# A minibinder interface on the toxin RelE

The target is RelE from Streptomyces, the toxin of an addiction module, or toxin-antitoxin system.

Target sequence: MSRARYAFAAHPEALADLRSVPENIRDLALLELQHLVHGNERGAALHRELAGCHKVYVDPETRWRLVIQYRDAPASSQHKREIYLLAVGERQDQAAYRTAAHRLEREREASAATQPLGRRAQAARARSPHGSSGGLTTARPQTPTAPATQPRARRTRT

The binder is a 66-residue helical miniprotein, starting from this sequence: QTMSEKDLKSILKFAIDLVKDGALSFKSPEELKEWFRKNILSEEDFKILEKSGKFEEFLKEVEKAQ

The two are predicted to dock like this:
Amino acid sequence: MSRARYAFAAHPEALADLRSVPENIRDLALLELQHLVHGNERGAALHRELAGCHKVYVDPETRWRLVIQYRDAPASSQHKREIYLLAVGERQDQAAYRTAAHRLEREREASAATQPLGRRAQAARARSPHGSSGGLTTARPQTPTAPATQPRARRTRT
Amino acid sequence: QTMSEKDLKSILKFAIDLVKDGALSFKSPEELKEWFRKNILSEEDFKILEKSGKFEEFLKEVEKAQ
């Protein structure tokens, strides 16, 4: 194969997972990532909190997993889509899946923090007693939930 | 935990292969350095590669492949 079908990207912590896996698992995971970017491996769809993600088997005994998404690539990319690595980990105790789900949740929270007014207005309409008025009345300067969220620091250490 | 030199070489080769295939690209050596620093290399790993000259060799291979 001479050219990749997808760009490659990773969650900031995801490549670091490769530091904690056995050496042979690391080598196999790197090969599967190459297969993924060439479109020679697709993975299997996941569900629920991981809807939109795929699992990929790493080793012949299927004890280790990649968790990935297909995302739109940045406009600067020569590819339309990218393989986005969320986690590398064991199937045992759902470790790979729990790690991936946690990282996705953190990304969603970070994204919501950078666009609080639009998302808050939608959420307030559905849930908050304080901000439950979606503003169908004079609706003008309604700030149903505006007070709460301070912009988060660029990094949350957890 | 510091990765072995063998493991570090495997990671660099993976990145080179992705660059050769067009799946990964960098606009500058600084961008590439920061990508490794953010994603996979500890401070100790990075110092090992820089001290040995291996990271500079890697940068040349990436530029040649791009």

On the target, the site includes a helical surface running from P12 to H38, a strand carrying A7 and F8, the N-terminal loop, and a loop formed by S77, Q78 and H79. Target F8, L15, L30, L33 and V37 offer nonpolar surface, while target R19, E23, R26 and D27 supply charge.

All structures here are computed, so every effect on binding is a prediction, not a measurement. Each mutant is compared with the baseline, the best design so far, and its edits carry forward only if predicted binding improves. Target residues are labelled as such, and all others belong to the binder.

## The first helix and its flanking loops

The first mutant combines S10R and S25E. S10, in the first helix, only grazes target D27 and L30, while S25, in the following loop, has no regular partner. Predicted binding is essentially unchanged. R10 rests against target D27 and forms a salt bridge with it, E25 brushes target Q78, and K6 loses its packing against target E23. A surface salt bridge may gain little because water already solvates its charges well.

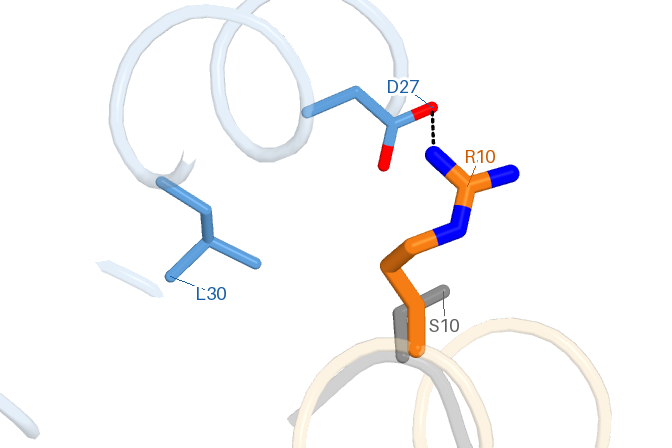
S10R beside target D27 and L30, with the old side chain in gray, the new one in orange and target residues in blue. In every panel, a dashed line is a polar contact in that particular model; a bond that most other predictions lack is treated as absent in the text.

Next come D21T and A23V. D21 pairs its backbone with that of target A4, and both touches and hydrogen-bonds to target H38. A23 sits against target A7 and V37 and shares a backbone hydrogen bond with target F8. The predicted effect is strongly negative. The binder adopts a different pose, with T21 only skimming target H38 and V23 in faint contact with target L30, V37 and H38. Both new side chains branch close to the backbone, which may obstruct pairing between the chains, though either edit could be responsible.

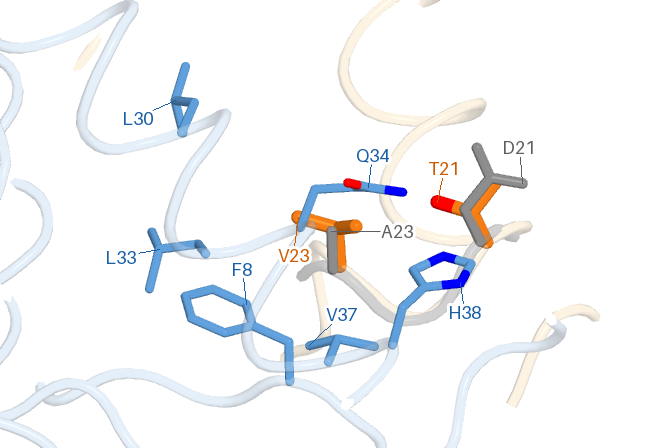
A23V and D21T near target F8, L30, V37 and H38, with the old binder laid onto the new pose.

M3K with A23H changes a methionine lying against target R19, along with the alanine beside the target strand. This pair is predicted to impair binding severely. The binder has no reliable placement, so its new contacts are unknown. Plausibly, histidine crowds the alanine's space, or lysine is repelled by target R19.

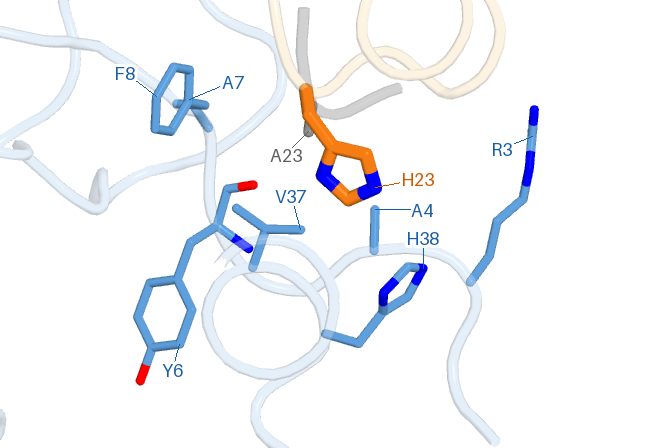
A23H among target A4, Y6, A7, F8 and V37.

In the mutant with K6Y and D21E, the outgoing lysine forms a salt bridge with target E23, and the outgoing aspartate bonds to target A4 and H38. The predicted effect is negative. Y6 still touches target E23 but cannot pair with its charge. E21 keeps the old contacts and adds backbone hydrogen bonds to target S2 and R3. The lost salt bridge may outweigh these additions, or the longer acid may bring a cost of its own.

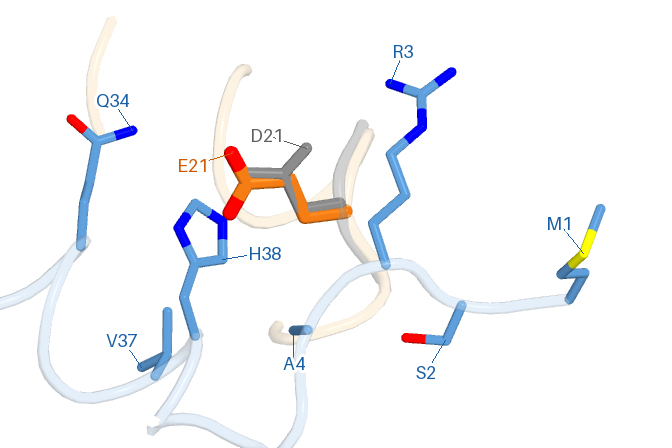
D21E with target S2, R3, A4 and H38.

## Around the target strand and its neighboring helix

L18Y and K20S replace a leucine that rests on target F8 and a lysine with no lasting target contact. Together they are predicted to impair binding greatly, and no trustworthy pose emerges. Since only L18 is engaged at the interface, the bulk of tyrosine is the likelier cause.

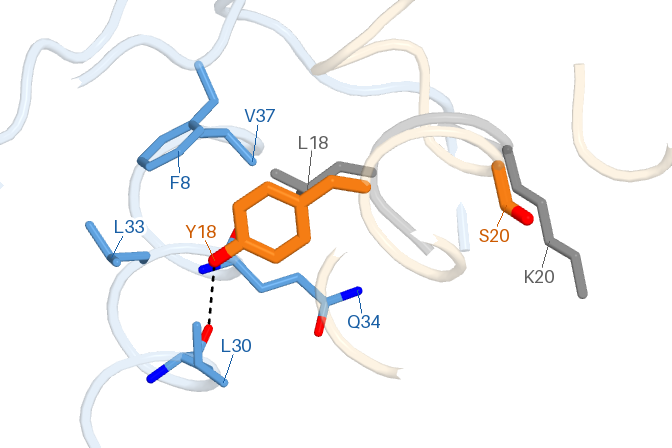
L18Y and K20S with target F8, L30, L33, Q34 and V37.

L18H tries a different ring in place of the leucine on target F8, while S42D replaces a loop serine that just reaches target R19. The predicted effect is neutral. H18 lies against target Q34, which F14 stops touching, and D42 forms a salt bridge with target R19. Position 18 thus seems able to accept a smaller ring than tyrosine, although the new salt bridge could be masking a loss.

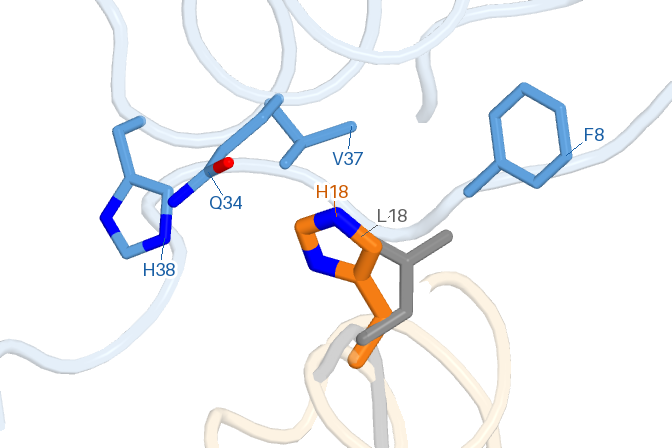
L18H near target F8, Q34, V37 and H38.

F14R is paired with D21N. F14 spreads across target F8, L30, L33 and Q34, and D21 holds target A4 and H38. Binding is predicted to stay about level. In a shifted pose, R14 forms a salt bridge with target D27, lies along target L30, L31 and Q34, and bonds through its backbone to that glutamine. N21 preserves the aspartate's hydrogen bonds. I11 and L18 gain packing, while Q1, M3 and K6 lose contacts. Arginine's long nonpolar stem probably replaces part of the ring's packing, and position 21 apparently can do without a charge.

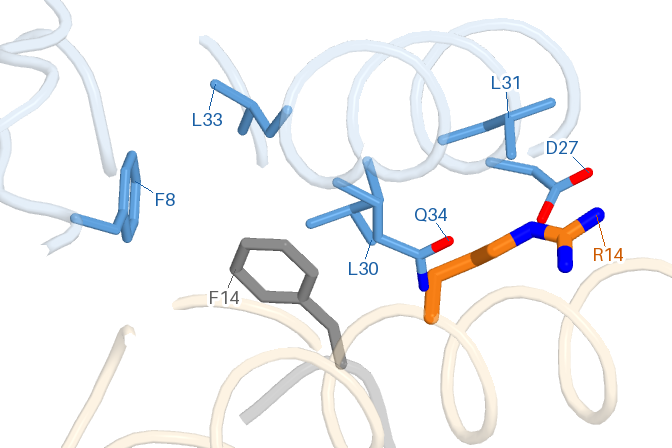
F14R with target F8, D27, L30, L31, L33 and Q34.

K6R with L18Y alters the lysine paired with target E23 and, again, the leucine on target F8. Here the predicted effect is sharply negative, and the binder's position becomes uncertain. Arginine preserves the charge at position 6, so suspicion falls on tyrosine, which has now fared badly with different companion edits.

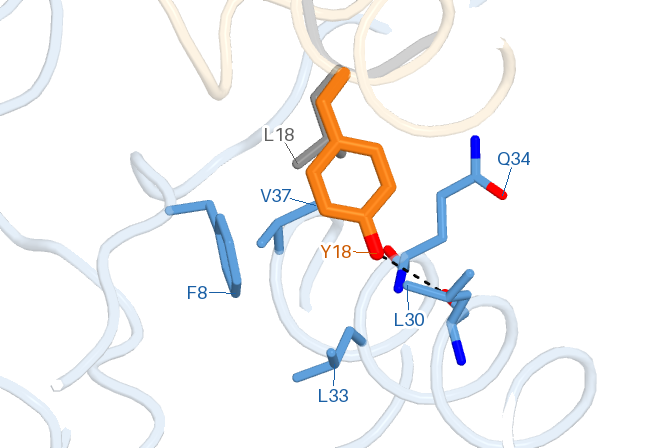
L18Y beside target F8, L30, L33, Q34 and V37.

D17S shortens a side chain that hydrogen-bonds to target Q34, and A23M lengthens the one against target A7 and V37. The mutant is predicted to impair binding by a wide margin. Without a dependable pose, contacts cannot settle why. Crowding at the target strand and loss of the hydrogen bond are both plausible.

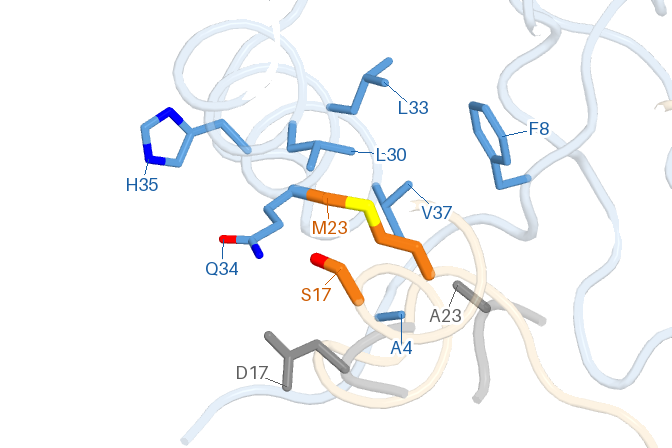
A23M and D17S with target A4, F8, Q34 and V37.

## The second helix and the contacts beyond it

N39A and S42N lie at the end of the second helix and just past it. N39 touches target L15 and pairs its backbone with that of target A16, while S42 grazes target R19. No appreciable change in binding is predicted. A39 and N42 reproduce these contacts, though Q1 loses its backbone bond to target R19. The amide of N39 therefore seems to contribute little.

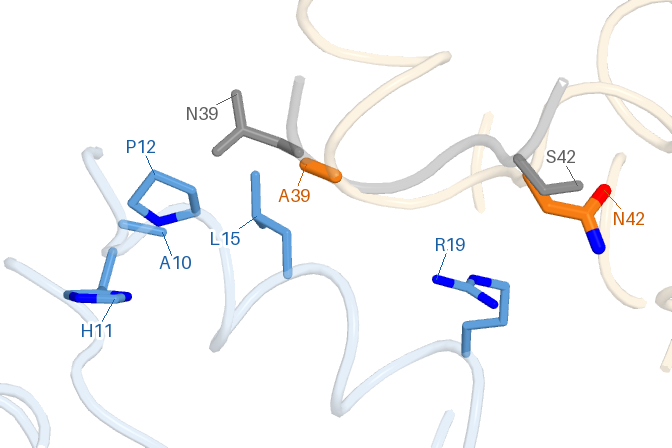
N39A and S42N near target P12, L15 and R19.

D7E is tried with A23M. D7 forms a salt bridge with target R26 while sitting near the like charge of target E23, and A23 nestles against the target strand. The predicted effect is large and negative, with no well-defined complex. Because D7E retains the charge and A23M has accompanied a large loss before, methionine is the more probable cause.

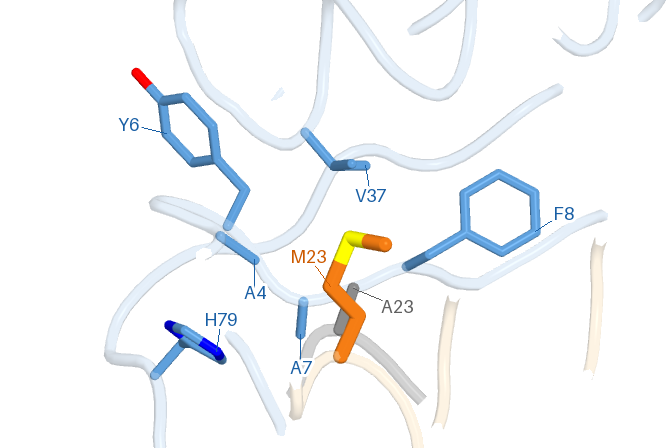
A23M among target Y6, A7, F8, V37 and H79.

D7Q with A23V neutralizes the partner of target R26 and enlarges the methyl group facing target A7 and V37. These edits are predicted to impair binding heavily, and the pose is unresolved. Losing the salt bridge may matter, but valine, histidine and methionine at position 23 have all coincided with large losses. The likely lesson is that backbone pairing with target F8 leaves room for very little side chain.

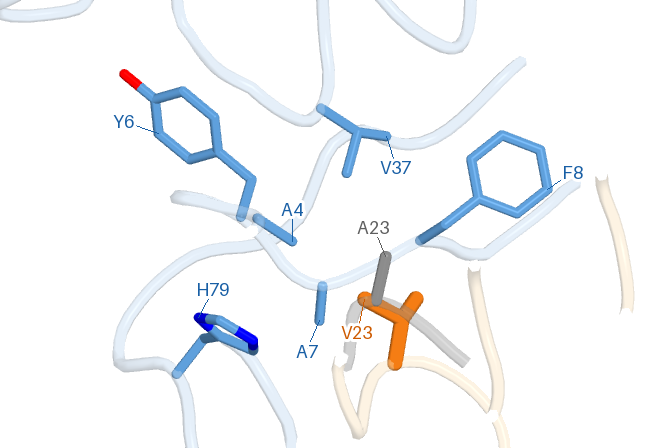
A23V among target Y6, A7, F8, V37 and H79.

N39E and I40L change neighbors that both touch target L15. Through their backbones, N39 bonds to target A16 and I40 to target R19. The pair is predicted to improve binding and becomes the baseline. Both E39 and L40 now offer backbone hydrogen bonds to target R19, and neither keeps its packing against target L15. Q1 loses its bond to target R19, and K6 its packing against target E23. The contacts do not readily explain the gain. An acid near the target arginine may help, but so might leucine's different shape.

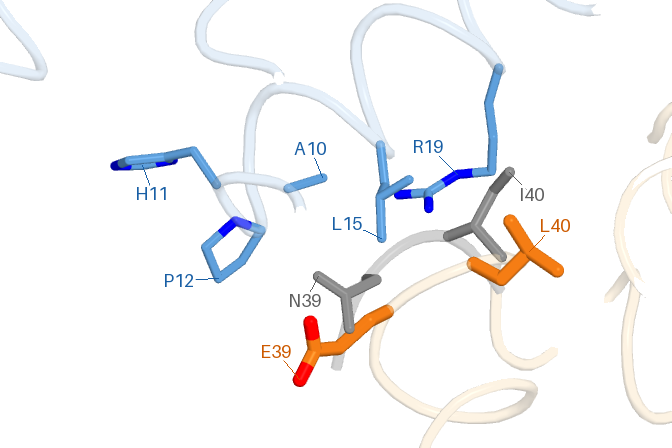
N39E and I40L with target P12, L15 and R19.

## The connecting loop and the edges of the site

On this baseline, S25E and K27D place acids in the loop after the first helix, where neither old residue makes a lasting target contact. The predicted effect is positive, and both edits join the baseline. The pose shifts, and E25 lies against target S77 and hydrogen-bonds to target S77 and Q78, including the latter's backbone. The binder's D27 has no regular partner. A carboxylate suits this loop's hydrogen-bond donors, yet S25E gave no gain alongside S10R. Its value may depend on K27D or the edits in the second helix, or K27D may help in its own right.

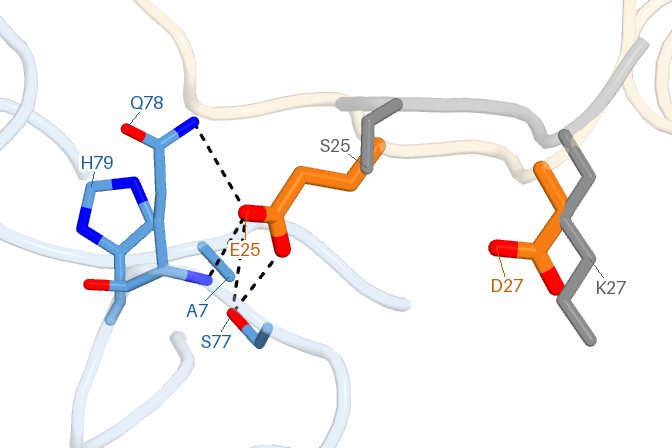
S25E and K27D with target A7, S77, Q78 and H79.

K20L and E39I exchange charges for nonpolar groups. In the current baseline, K20 brushes target M1, while E39 rests on target P12 and keeps its backbone bond to target R19. The exchange is predicted to impair binding. L20 finds no stable contact, and I39 retains the backbone bond but lies against target L15 instead. Losing the acid near target R19 may be costly, as may exposing a leucine to water.

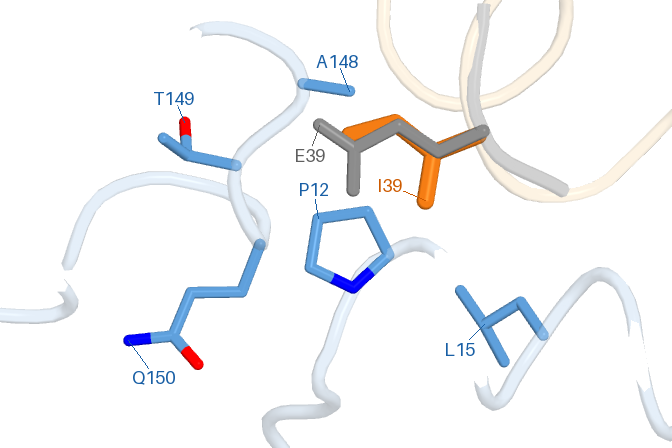
E39I with target P12, L15 and A148 to Q150, the old binder laid onto the new pose.

I11N and E39D put a polar group in place of the isoleucine against target R26 and shorten the glutamate on target P12. Their predicted effect is negative. N11 hardly reaches target R26, and D39 keeps the backbone bond to target R19 without the packing on target P12. The salt bridge between K6 and target E23 also disappears. Side-chain length may matter at position 39 even when charge is preserved, but I11N could equally explain the loss.

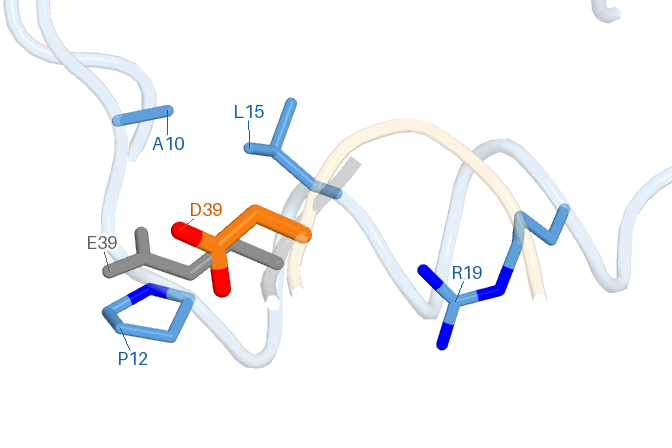
E39D beside target A10, P12, L15 and R19.

M3L and W35Y replace a methionine touching target R19 and R26 and a tryptophan touching target L15. Predicted binding holds steady. L3 keeps only the contact with target R19, while Y35 stays on target L15 and also meets T156 and R157 near the target's C-terminus. Each replacement probably resembles the original enough to do similar work.

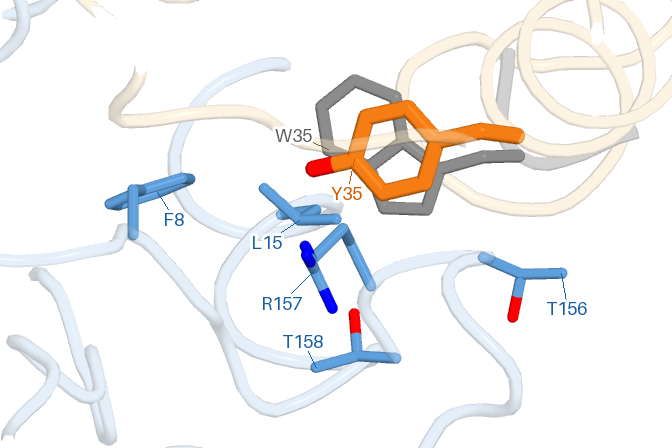
W35Y with target F8, L15, T156 and R157.

E39Y comes with S42T. The glutamate contacts target P12 and R19, and the serine lightly touches that arginine. This mutant is predicted to impair binding. Y39 covers target P12 and L15, L40 gains packing on target L15, and T42 behaves much like serine, but the backbone bond from position 39 to target R19 is gone. Added nonpolar contact seems not to repay the loss of that bond and the negative charge.

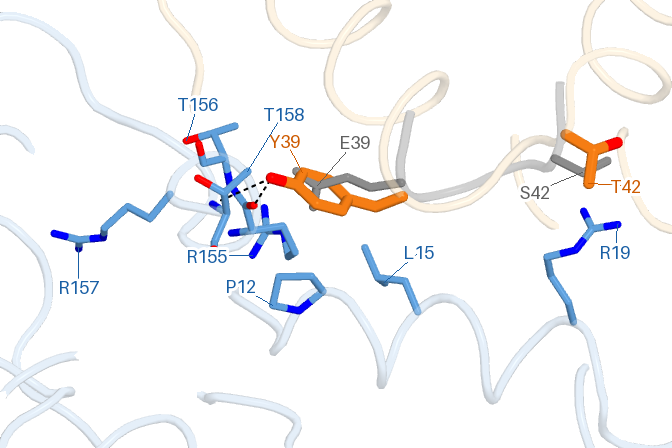
E39Y and S42T with target P12, L15, R19 and R155 to T158, the old binder laid onto the new pose.

D7S and S10K face the target's charged patch. D7 pairs with target R26 while pressing against the like-charged target E23, and S10 hydrogen-bonds to target D27. The predicted effect is negligible. With a shift in pose, S7 hydrogen-bonds to target E23 and R26, K10 forms a salt bridge with target D27, and S4 bonds to target E23. Meanwhile, K6 loses its salt bridge with target E23 and F14 its packing on target F8. The gains and losses appear to cancel.

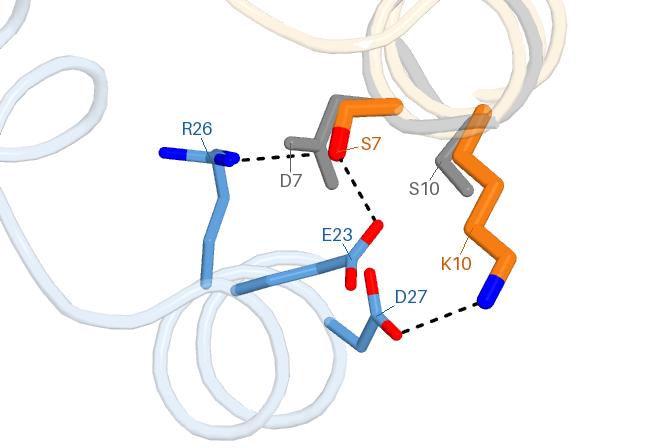
D7S and S10K with target E23, R26 and D27, the old binder laid onto the new pose.

## The interface as a whole

The best design carries S25E, K27D, N39E and I40L. Its interface is modeled with confidence, and its predicted binding is far better than that of the starting design.

Final sequence: QTMSEKDLKSILKFAIDLVKDGALEFDSPEELKEWFRKELLSEEDFKILEKSGKFEEFLKEVEKAQ

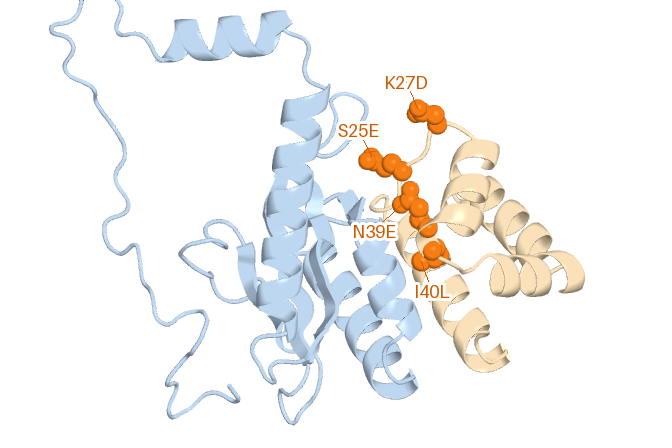
The whole final complex, with the target in pale blue, the binder in pale orange and side chains that differ from the start as orange spheres.

Because every mutant carries paired edits, the preferences of single positions are inferences. At the center, the predictions favor alanine at 23, where the binder's backbone meets the target strand, and a modest side chain such as leucine at 18. Aspartate or asparagine at 21 maintains the bonds to target A4 and H38. Position 14 suits a side chain long enough to lie across target L30 and Q34, with phenylalanine retained and arginine tolerated.

At the edges, the predictions favor glutamate at 39 with leucine at 40, near target P12 and R19, and acids at 25 and 27, with E25 reaching target S77 and Q78. They also support keeping lysine at 6, a nonpolar residue at 11 and an aromatic one at 35. They argue against enlarging position 23, placing tyrosine at 18, or trading E39 for a shorter acid or a bulky hydrophobic group. Extra salt bridges to target D27 or R19 bring no clear predicted gain.